The site on myomaker, a membrane protein involved in muscle cell fusion, poses a problem of mixed chemistry. Acidic and basic side chains lie among aromatic rings and greasy patches, spread over helices and loops. A binder has to cover the nonpolar parts without stranding a charge or a hydrogen-bonding group. Here the target is a teleost fish myomaker and the binder is a helical miniprotein of 94 residues.

The target sequence is: MGAFIAKMLLPTISSLVFVPAASVAAKRGFHMEAMVYFFTMFFTAIYHACDGPGLSILCFMKYDILEYFSVYGTAISMWVTLLALGDFDEPKRSSLTMFGVLTAAVRIYQDRLGYGIYSGPIGTAVFMITVKWLQKMKEKKGLYPDKSVYTQQVGPGCCFGALALMLRFYFEEWDYAYVHSFYHVSLAMSFILLLPKKNRYAGTGRNAAKLNCYTLCCCV

The starting binder is: GPELEEAEKAYLKELKKKLEEYEKEAKELKAEVERKVRETDDEEEIEMAKMKVKENLRKVKIVVRKMKGFPNADPKDIEKGEELVEILYEVLDL

In silico complex, binder last:
């Protein structure tokens, strides 16, 4: 009976690991990324709760719609994390973020079953980062970014990201509950490791408008 | 080469066989859910029947995803699998 309870509850509980990831993102000044991680946590937790018995009262939406938003949130989380790693200048960063938001929404709506749901955002982001970093190396005539970024951030982050994708696409048929739960943990670790230590735009005069009750029409 | 291509064809044939097996199971599970919805007021019995559908749905999605990983996979088999997925989502809404 412990394995039955684990199959029912473990994916739901493990999805909460994105709360620490969101907290870390917020502390580093990546507030948009933190909100995306929270969006992903919310729909992923509800989707897995809806998937198991005993928590079905949380199923406020159709099962397939919850699954859609869970997958969409995860894809967007991957996209914004990698864009943050690439450290693109504004307004290019904002434009690329919105392009990814819109294209992922359409792409996943059209086909949720292929490998392209995550490989598209990852592949595109990795290509753009590679092009930018090679251009920077050529201009600097040396290694860009610093060696410590590769050994302490990109290397470990990519290892956990690769592990997450292998768990999600190749090992889930072995034991869904445990494998999918390890997938959540590996993915959250990947996000924490890949995300830069500080947002370059944090604490500058170029901050995005803060959202609070005074600036939102809900207080007017 | 030829050995790799023959192994691919054998694997795709195995995937097609699994899809047909899961489709047969899906028809039985769909009928069970439809019967439970029609004949009982017990939400727990209906939910238990739907859990079996969710497990079948996960198996079908995996097979379809694996087929999509091969360019030489028959598009008709993939389409049948995708249609089955949509049918199973509809069963979960009953």
């Amino acid at each position: 009976m412990g394995a039955f309870i684990a199959k029912m509850l473990l994916p739901t509980i493990s999805s909460l690991v994105f709360v620490p990831a969101a907290s870390v993102a917020a502390k580093r000044g990546f507030h948009m990324e933190a909100m995306v991680y929270f969006f992903t946590m919310f729909f992923t937790a509800i989707y897995h709760a809806c998937d198991g018995p005993g928590l079905s009262i949380l199923c406020f939406m159709k099962y397939d719609i919850l699954e859609y938003f869970s997958v969409y949130g995860t894809a967007i989380s991957m996209w914004v994390t990698l864009l943050a790693l690439g450290d693109f200048d504004e307004p290019k960063r904002s434009s690329l973020t919105m392009f990814g938001v819109l294209t992922a929404a359409v792409r996943i709506y059209q086909d949720r079953l292929g490998y392209g749901i995550y490989s598209g955002p990852i592949g595109t982001a990795v290509f753009m980062i590679t092009v930018k970093w090679l251009q920077k190396m050529k201009e600097k005539k040396g290694l860009y970014p610093d060696k410590s970024v590769y050994t302490q951030q990109v290397g470990p982050g990519c290892c956990f990201g690769a592990l997450a994708l292998m768990l999600r696409f190749y090992f889930e048929e072995w034991d869904y509950a445990y494998v999918h739960s390890f997938y959540h943990v590996s993915l959250a670790m990947s996000f924490i490791l890949l995300l830069p230590k500080k947002n370059r735009y944090a604490g500058t005069g170029r901050n995005a408008a803060k959202l609070n009750c005074y600036t939102l029409c809900c207080c007017v | 080469g030829p050995e790799l291509e023959e192994a691919e064809k054998a694997y795709l044939k195995e995937l097609k066989k699994k899809l047909e097996e899961y489709e047969k199971e899906a028809k039985e599970l769909k009928a069970e859910v439809e019967r439970k919805v029609r004949e009982t007021d017990d939400e727990e019995e209906i939910e238990m029947a739907k859990m079996k559908v969710k497990e079948n749905l996960r198996k079908v999605k995996i097979v379809v995803r694996k087929m999509k990983g091969f360019p030489n996979a028959d598009p008709k088999d993939i389409e049948k699998g995708e249609e089955l997925v949509e049918i199973l989502y509809e069963v979960l809404d009953l």

All structures here are computed, and every change in binding is a prediction rather than a measurement. Mutations are always in the binder, and each mutant is compared with the current lead, initially the starting design.

## Mutant 1: E47Q and E82L

Glu47, on binder helix 2, rests against the target's Pro53, while Glu82, on helix 3, sits near the target's Asp111. Replacing both gives a predicted gain, and this mutant becomes the current lead. Gln47 now lies against target Ser56, and Leu82 grazes target Leu113. Relief of the repulsion with Asp111 is a plausible reason, though neither mutation is tested alone.

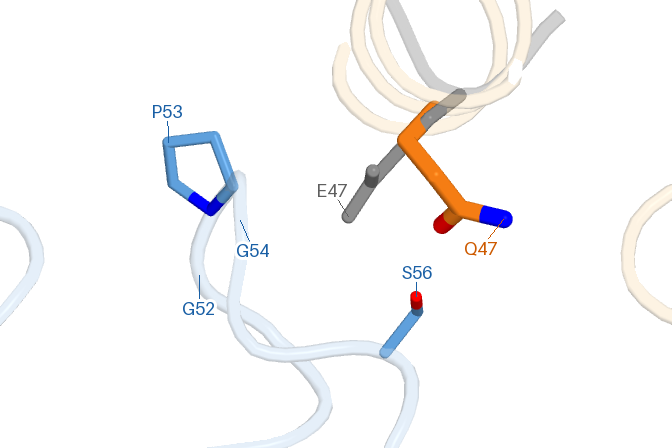
E47Q near target Pro53 and Ser56, with the old side chain gray, the new one orange and target residues blue. Here and below, any dashes link polar atoms that lie close in one sampled model; the text goes by what most predictions agree on, which may be fewer bonds.

## Mutant 2: K61Q

Lys61, on helix 2, forms a salt bridge with target Glu67 and leans on target Leu113. With glutamine there, predicted affinity is about the same, so Lys61 stays. Gln61 hydrogen bonds to Glu67 and still covers Leu113, suggesting that a long neutral donor can stand in for the charge.

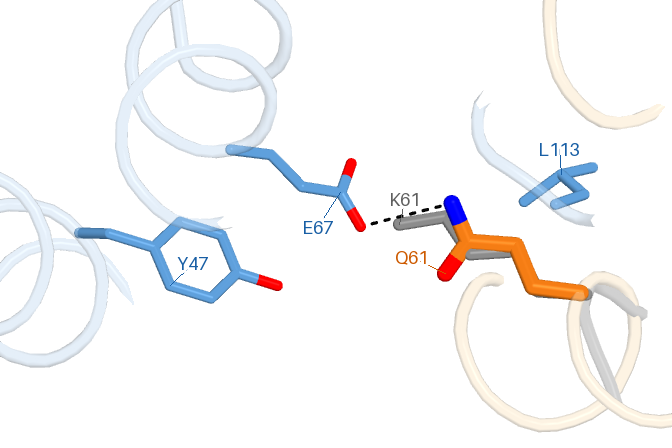
K61Q with target Tyr47, Glu67 and Leu113.

## Mutant 3: A31K

Ala31, on helix 1, has no lasting contact with the target. Computed binding holds steady with lysine, and the mutation is not kept. Lys31 finds no partner either, as expected away from the interface.

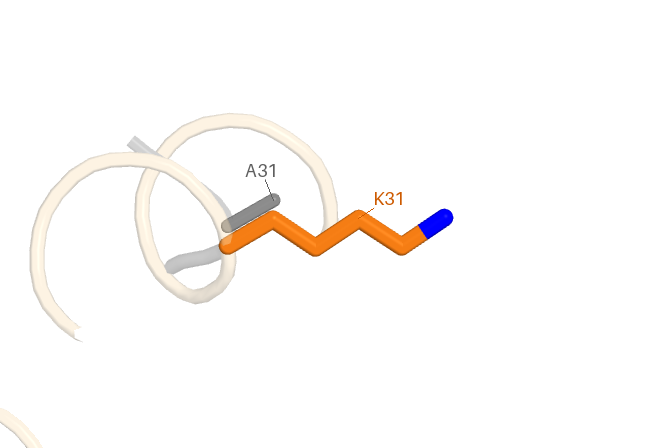
A31K, with no target residue close enough to draw.

## Mutant 4: K61V and Y89W

Lys61 pairs with target Glu67 and touches Leu113. Tyr89, on helix 3, hydrogen bonds to the same glutamate and lies against target Tyr63 and Asp64. The result is a large predicted loss, and the mutant is dropped. No reliable binding arrangement emerges, so new contacts cannot be read. Valine cannot hydrogen bond through its side chain and tryptophan lacks the hydroxyl, so Glu67 may lose both partners, but either mutation could be responsible.

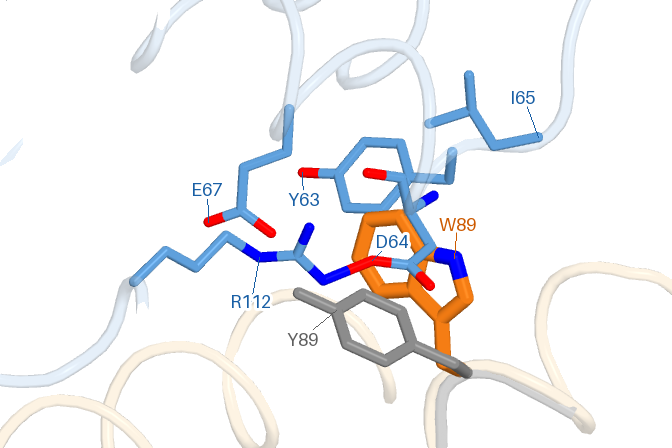
Y89W, laid onto the earlier design's pose, with target Tyr63, Asp64, Glu67 and Arg112.

## Mutant 5: L92Q

Leu92, near the end of helix 3, sits against target Tyr63. Predicted affinity rises with glutamine, making this the current lead. Gln92 lies on the same ring, so the contacts do not explain the gain. Perhaps a neutral amide suits a partly exposed position better than leucine does.

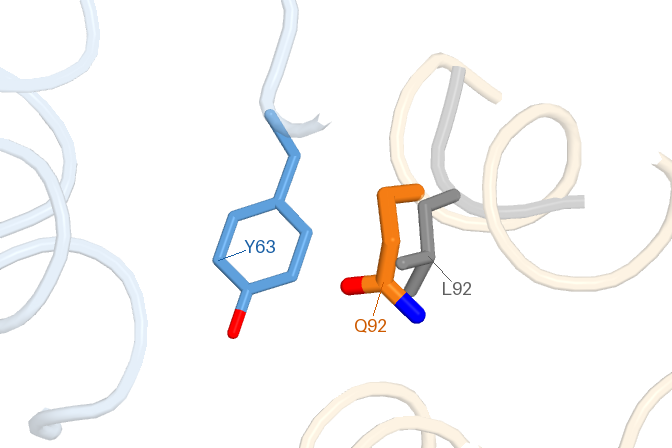
L92Q beside target Tyr63.

## Mutant 6: R58K and D93N

In the current lead, Arg58 on helix 2 rests on target Tyr176, and Asp93 touches target Lys62. Computed binding goes down, and neither mutation is kept. Lys58 retains Tyr176 and makes a salt bridge with target Asp51, while Asn93 stays against Lys62. The new bridge evidently falls short of the cost, which might come from losing arginine's flat guanidinium or the negative charge beside Lys62.

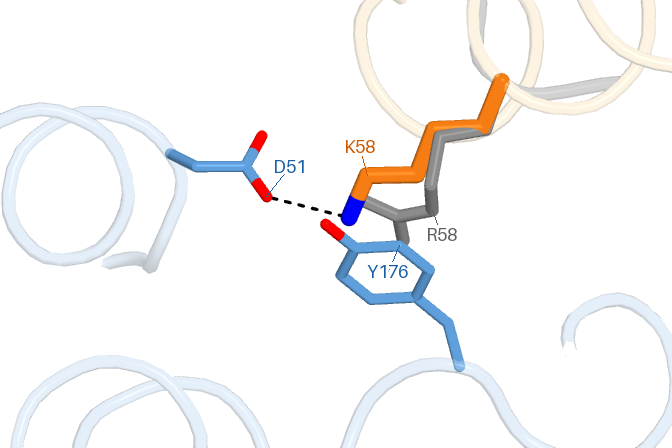
R58K with target Asp51 and Tyr176.

## Mutant 7: R65M and K68S

Arg65, on helix 2, lies across target Leu113, Gly114, Tyr115 and Phe169, and hydrogen bonds to the Phe169 backbone despite sitting near target Arg168. Binder Lys68 forms a salt bridge with target Asp111. Together the mutations bring a predicted loss and are set aside. Met65 keeps most of the packing but loses Gly114 and the hydrogen bond, and Ser68 has no stable partner. The missing polar links probably outweigh any relief of repulsion with Arg168.

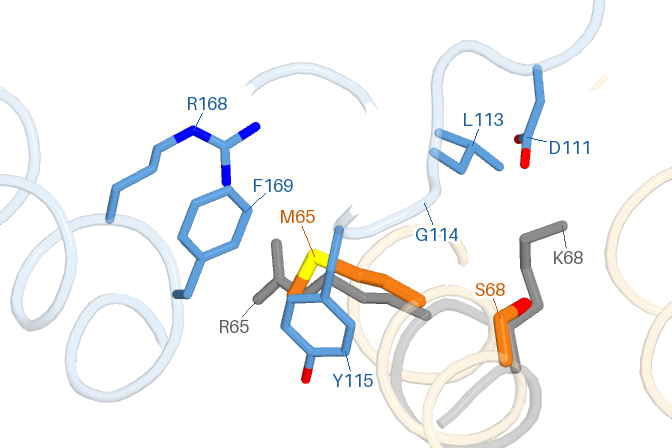
R65M and K68S with target Asp111, Leu113, Tyr115, Arg168 and Phe169.

## Mutant 8: K54S

Lys54, on helix 2, hydrogen bonds to the backbone of target Cys50 and presses against target Asp51 and Tyr63. Computed binding goes up, and serine joins the current lead. Ser54 hydrogen bonds to Asp51 and Tyr63. Binder Gln47 also gains bonds to the target backbone at Cys50 and Gly52, and binder Lys61 bonds to target Tyr47. The smaller side chain may let the helix settle closer.

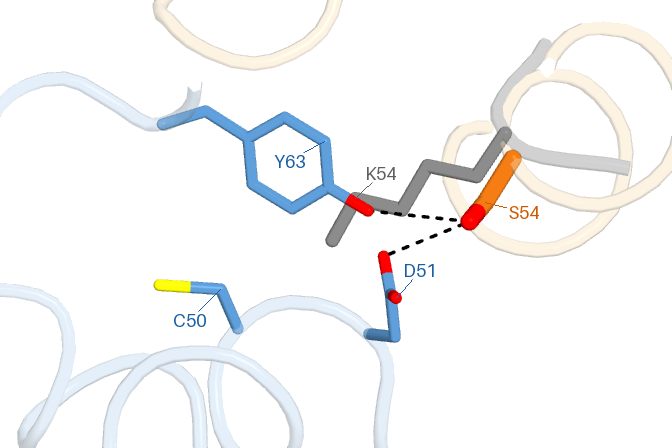
K54S with target Cys50, Asp51 and Tyr63.

## Mutant 9: K66L

Lys66, on helix 2, makes a salt bridge with target Glu173. Predicted affinity falls with leucine, so the lysine remains. Leu66 only brushes target Tyr115 and Glu173, which is probably a poor exchange for an ion pair.

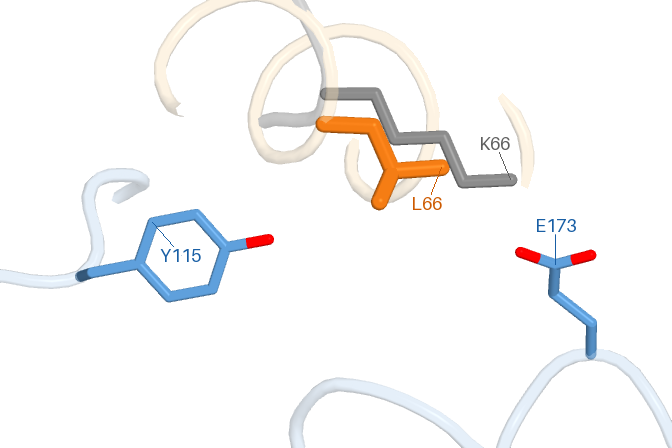
K66L with target Tyr115 and Glu173.

## Mutant 10: E44I and L82F

Glu44, on helix 2, hydrogen bonds to the backbone of target Gly54, and Leu82 just reaches target Leu113. This pair shows a predicted loss and is not carried forward. Phe82 sits more fully on Leu113, but Ile44 loses steady contact. The missing hydrogen bond or the bulkier ring could be at fault.

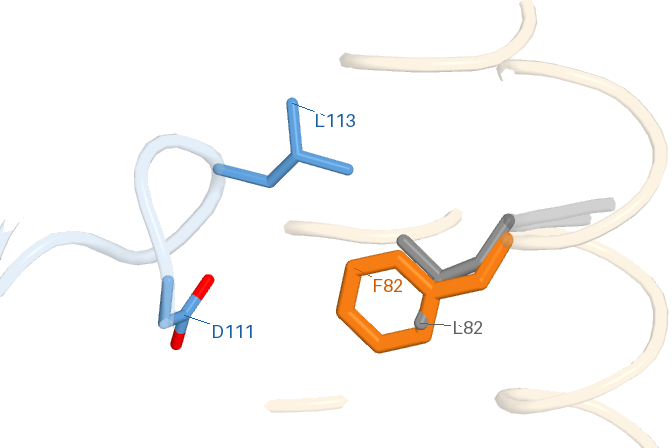
L82F with target Asp111 and Leu113.

## Mutant 11: M51Y

Met51, on helix 2, covers target Met8 and Pro53. Tyrosine leaves predicted affinity essentially level, and the current lead stands. Tyr51 keeps Met8 and trades Pro53 for target Asp51, so this spot seems to accept different large, uncharged side chains.

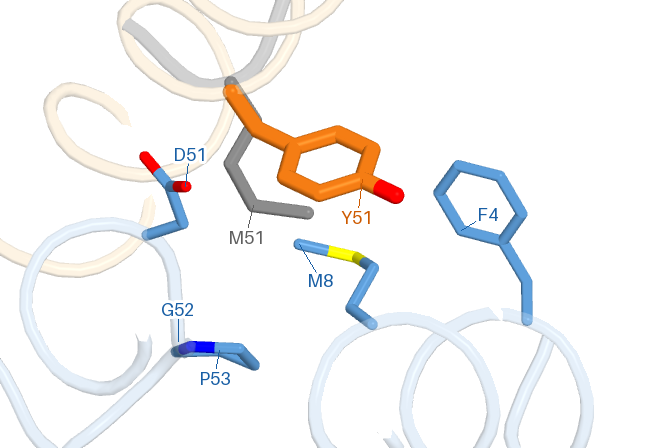
M51Y with target Met8, Asp51 and Pro53.

## Mutant 12: M51R and Y89G

Met51 sits on target Met8 and Pro53. Tyr89 now lies against target Tyr63, Asp64 and Glu67, with hydrogen bonds to Glu67 and Arg112. Computed binding goes down sharply, and the mutant is discarded. The binder shifts, neither new residue holds a contact, and binder Gln47 loses its bonds to the target backbone. Glycine removes a well-connected ring and tends to weaken helices, while arginine brings charge to a greasy patch, so both may contribute.

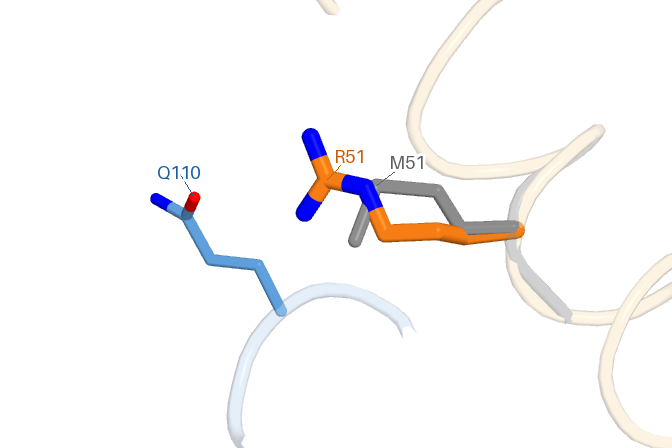
M51R, with the old binder laid onto the new pose and target Gln110 drawn.

## Mutant 13: R65K

Arg65 spans the target loop from Leu113 to Tyr115 and both touches and hydrogen bonds to target Phe169. Lysine gives a predicted loss, so arginine stays. Lys65 keeps Tyr115 and Phe169 and remains near target Arg168, but loses Leu113, Gly114 and the backbone bond. Since methionine also misses that bond, arginine's reach and hydrogen bonding seem to matter more than charge alone.

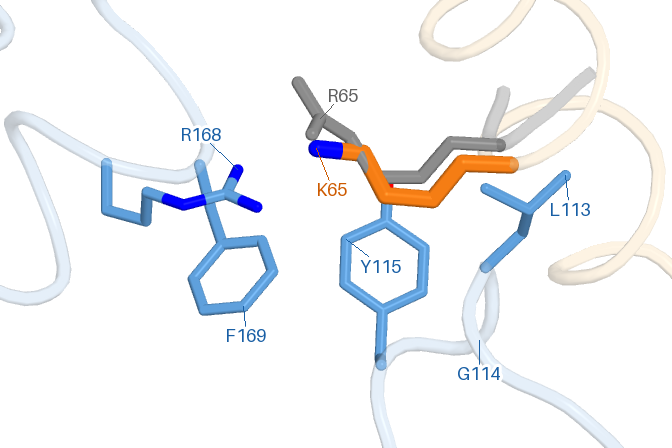
R65K with target Leu113, Gly114, Tyr115, Arg168 and Phe169.

## Mutant 14: L57A

Leu57, on helix 2, touches target Tyr63. Trimming it makes no real difference to computed binding, and the current lead is unchanged. Ala57 no longer reaches the ring, which implies that this contact adds little.

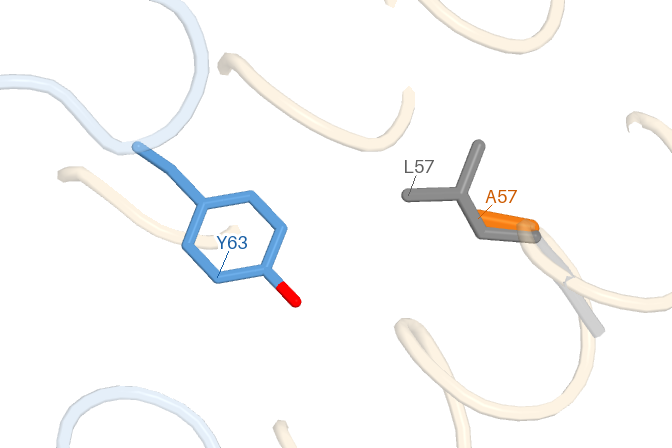
L57A beside target Tyr63.

## Mutant 15: L82A and Q92D

Leu82 skims target Leu113, and Gln92 lies on target Tyr63. Predicted affinity falls steeply, and both mutations are dropped. The new residues keep those same contacts, but hydrogen bonds from binder Gln47, Lys61 and Tyr89 to target Gly52, Tyr47 and Arg112, respectively, disappear. Asp92 may be unwelcome near target Asp51 and Asp64, or Ala82 may loosen the binder's own packing.

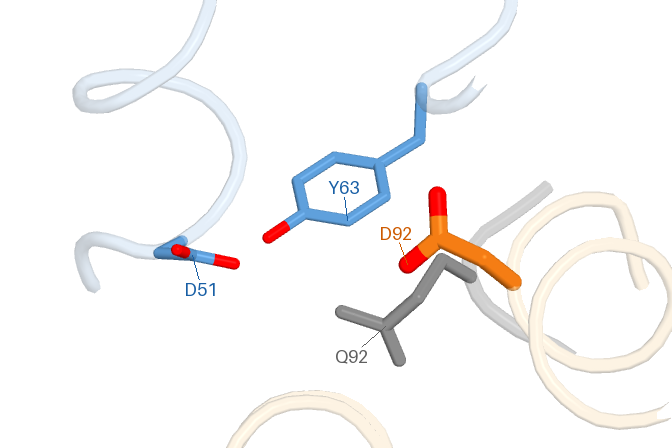
Q92D with target Asp51 and Tyr63.

## Mutant 16: M48I

Met48, on helix 2, makes glancing contact with target Phe4. Predicted affinity hardly moves with isoleucine, and methionine is retained. Ile48 has no persistent contact, consistent with a peripheral position.

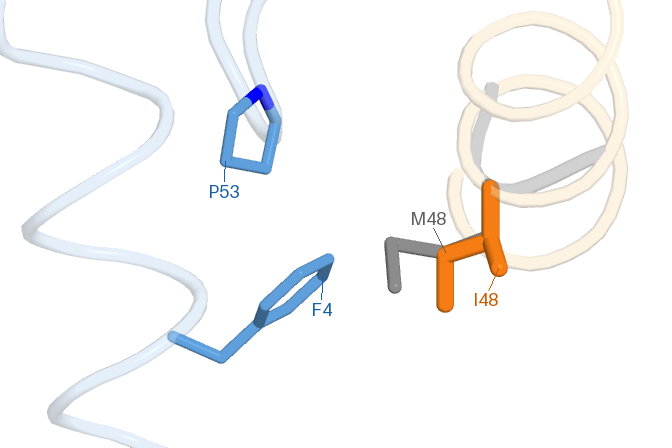
M48I with target Phe4 and Pro53.

## Mutant 17: R58E

Arg58 rests on target Tyr176. Reversing its charge causes a large predicted loss, and the mutation is not kept. Glu58 still touches Tyr176 and adds a hydrogen bond to target Tyr47, but it sits close to target Glu67 and Glu172. Repulsion from these acids is the likely cause.

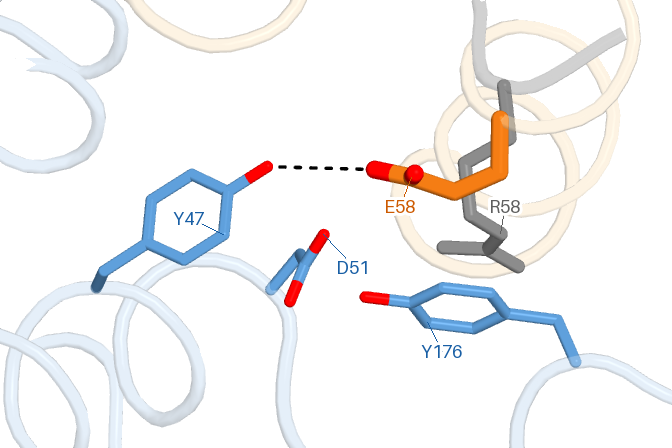
R58E with target Tyr47, Asp51 and Tyr176.

## What the target wants

The best design overall is mutant 8, which carries E47Q, K54S, E82L and L92Q. It shows a large predicted gain over the start, and its interface is modelled with confidence.

Its sequence is: GPELEEAEKAYLKELKKKLEEYEKEAKELKAEVERKVRETDDEEEIQMAKMKVSENLRKVKIVVRKMKGFPNADPKDIEKGLELVEILYEVQDL

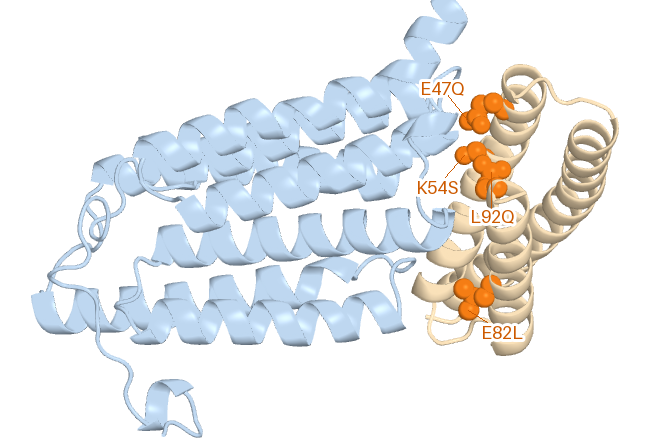
The final complex, with the target pale blue, the binder pale orange and the side chains that differ from the start as orange spheres.

The predictions favor a helix 2 that offers long basic side chains to a largely acidic surface. Binder Arg65 bridges the target's Leu113 loop and Phe169, where lysine is a poorer substitute. Binder Arg58 covers target Tyr176, and Lys66 pairs with target Glu173. Position 61 serves target Glu67 about equally with lysine or glutamine. Lys68 pairs with target Asp111, though its value is not isolated.

Earlier on that helix, the predictions favor a small hydroxyl at binder position 54, facing target Asp51 and Tyr63. Gln47 and Glu44 bond to the target backbone nearby, and methionine or tyrosine at 51 covers target Met8. On helix 3, neutral glutamine is preferred to leucine at 92. Tyr89 and Leu82 look worth keeping, although they are only changed alongside other residues. Binder positions 31, 48 and 57 tolerate the substitutions tried.

The things to avoid are an acid at binder position 58 (and possibly at 82 or 92), replacing Lys66 with a greasy residue, and stripping target Glu67 of its polar partners. A new salt bridge or hydrogen bond does not by itself guarantee better predicted binding.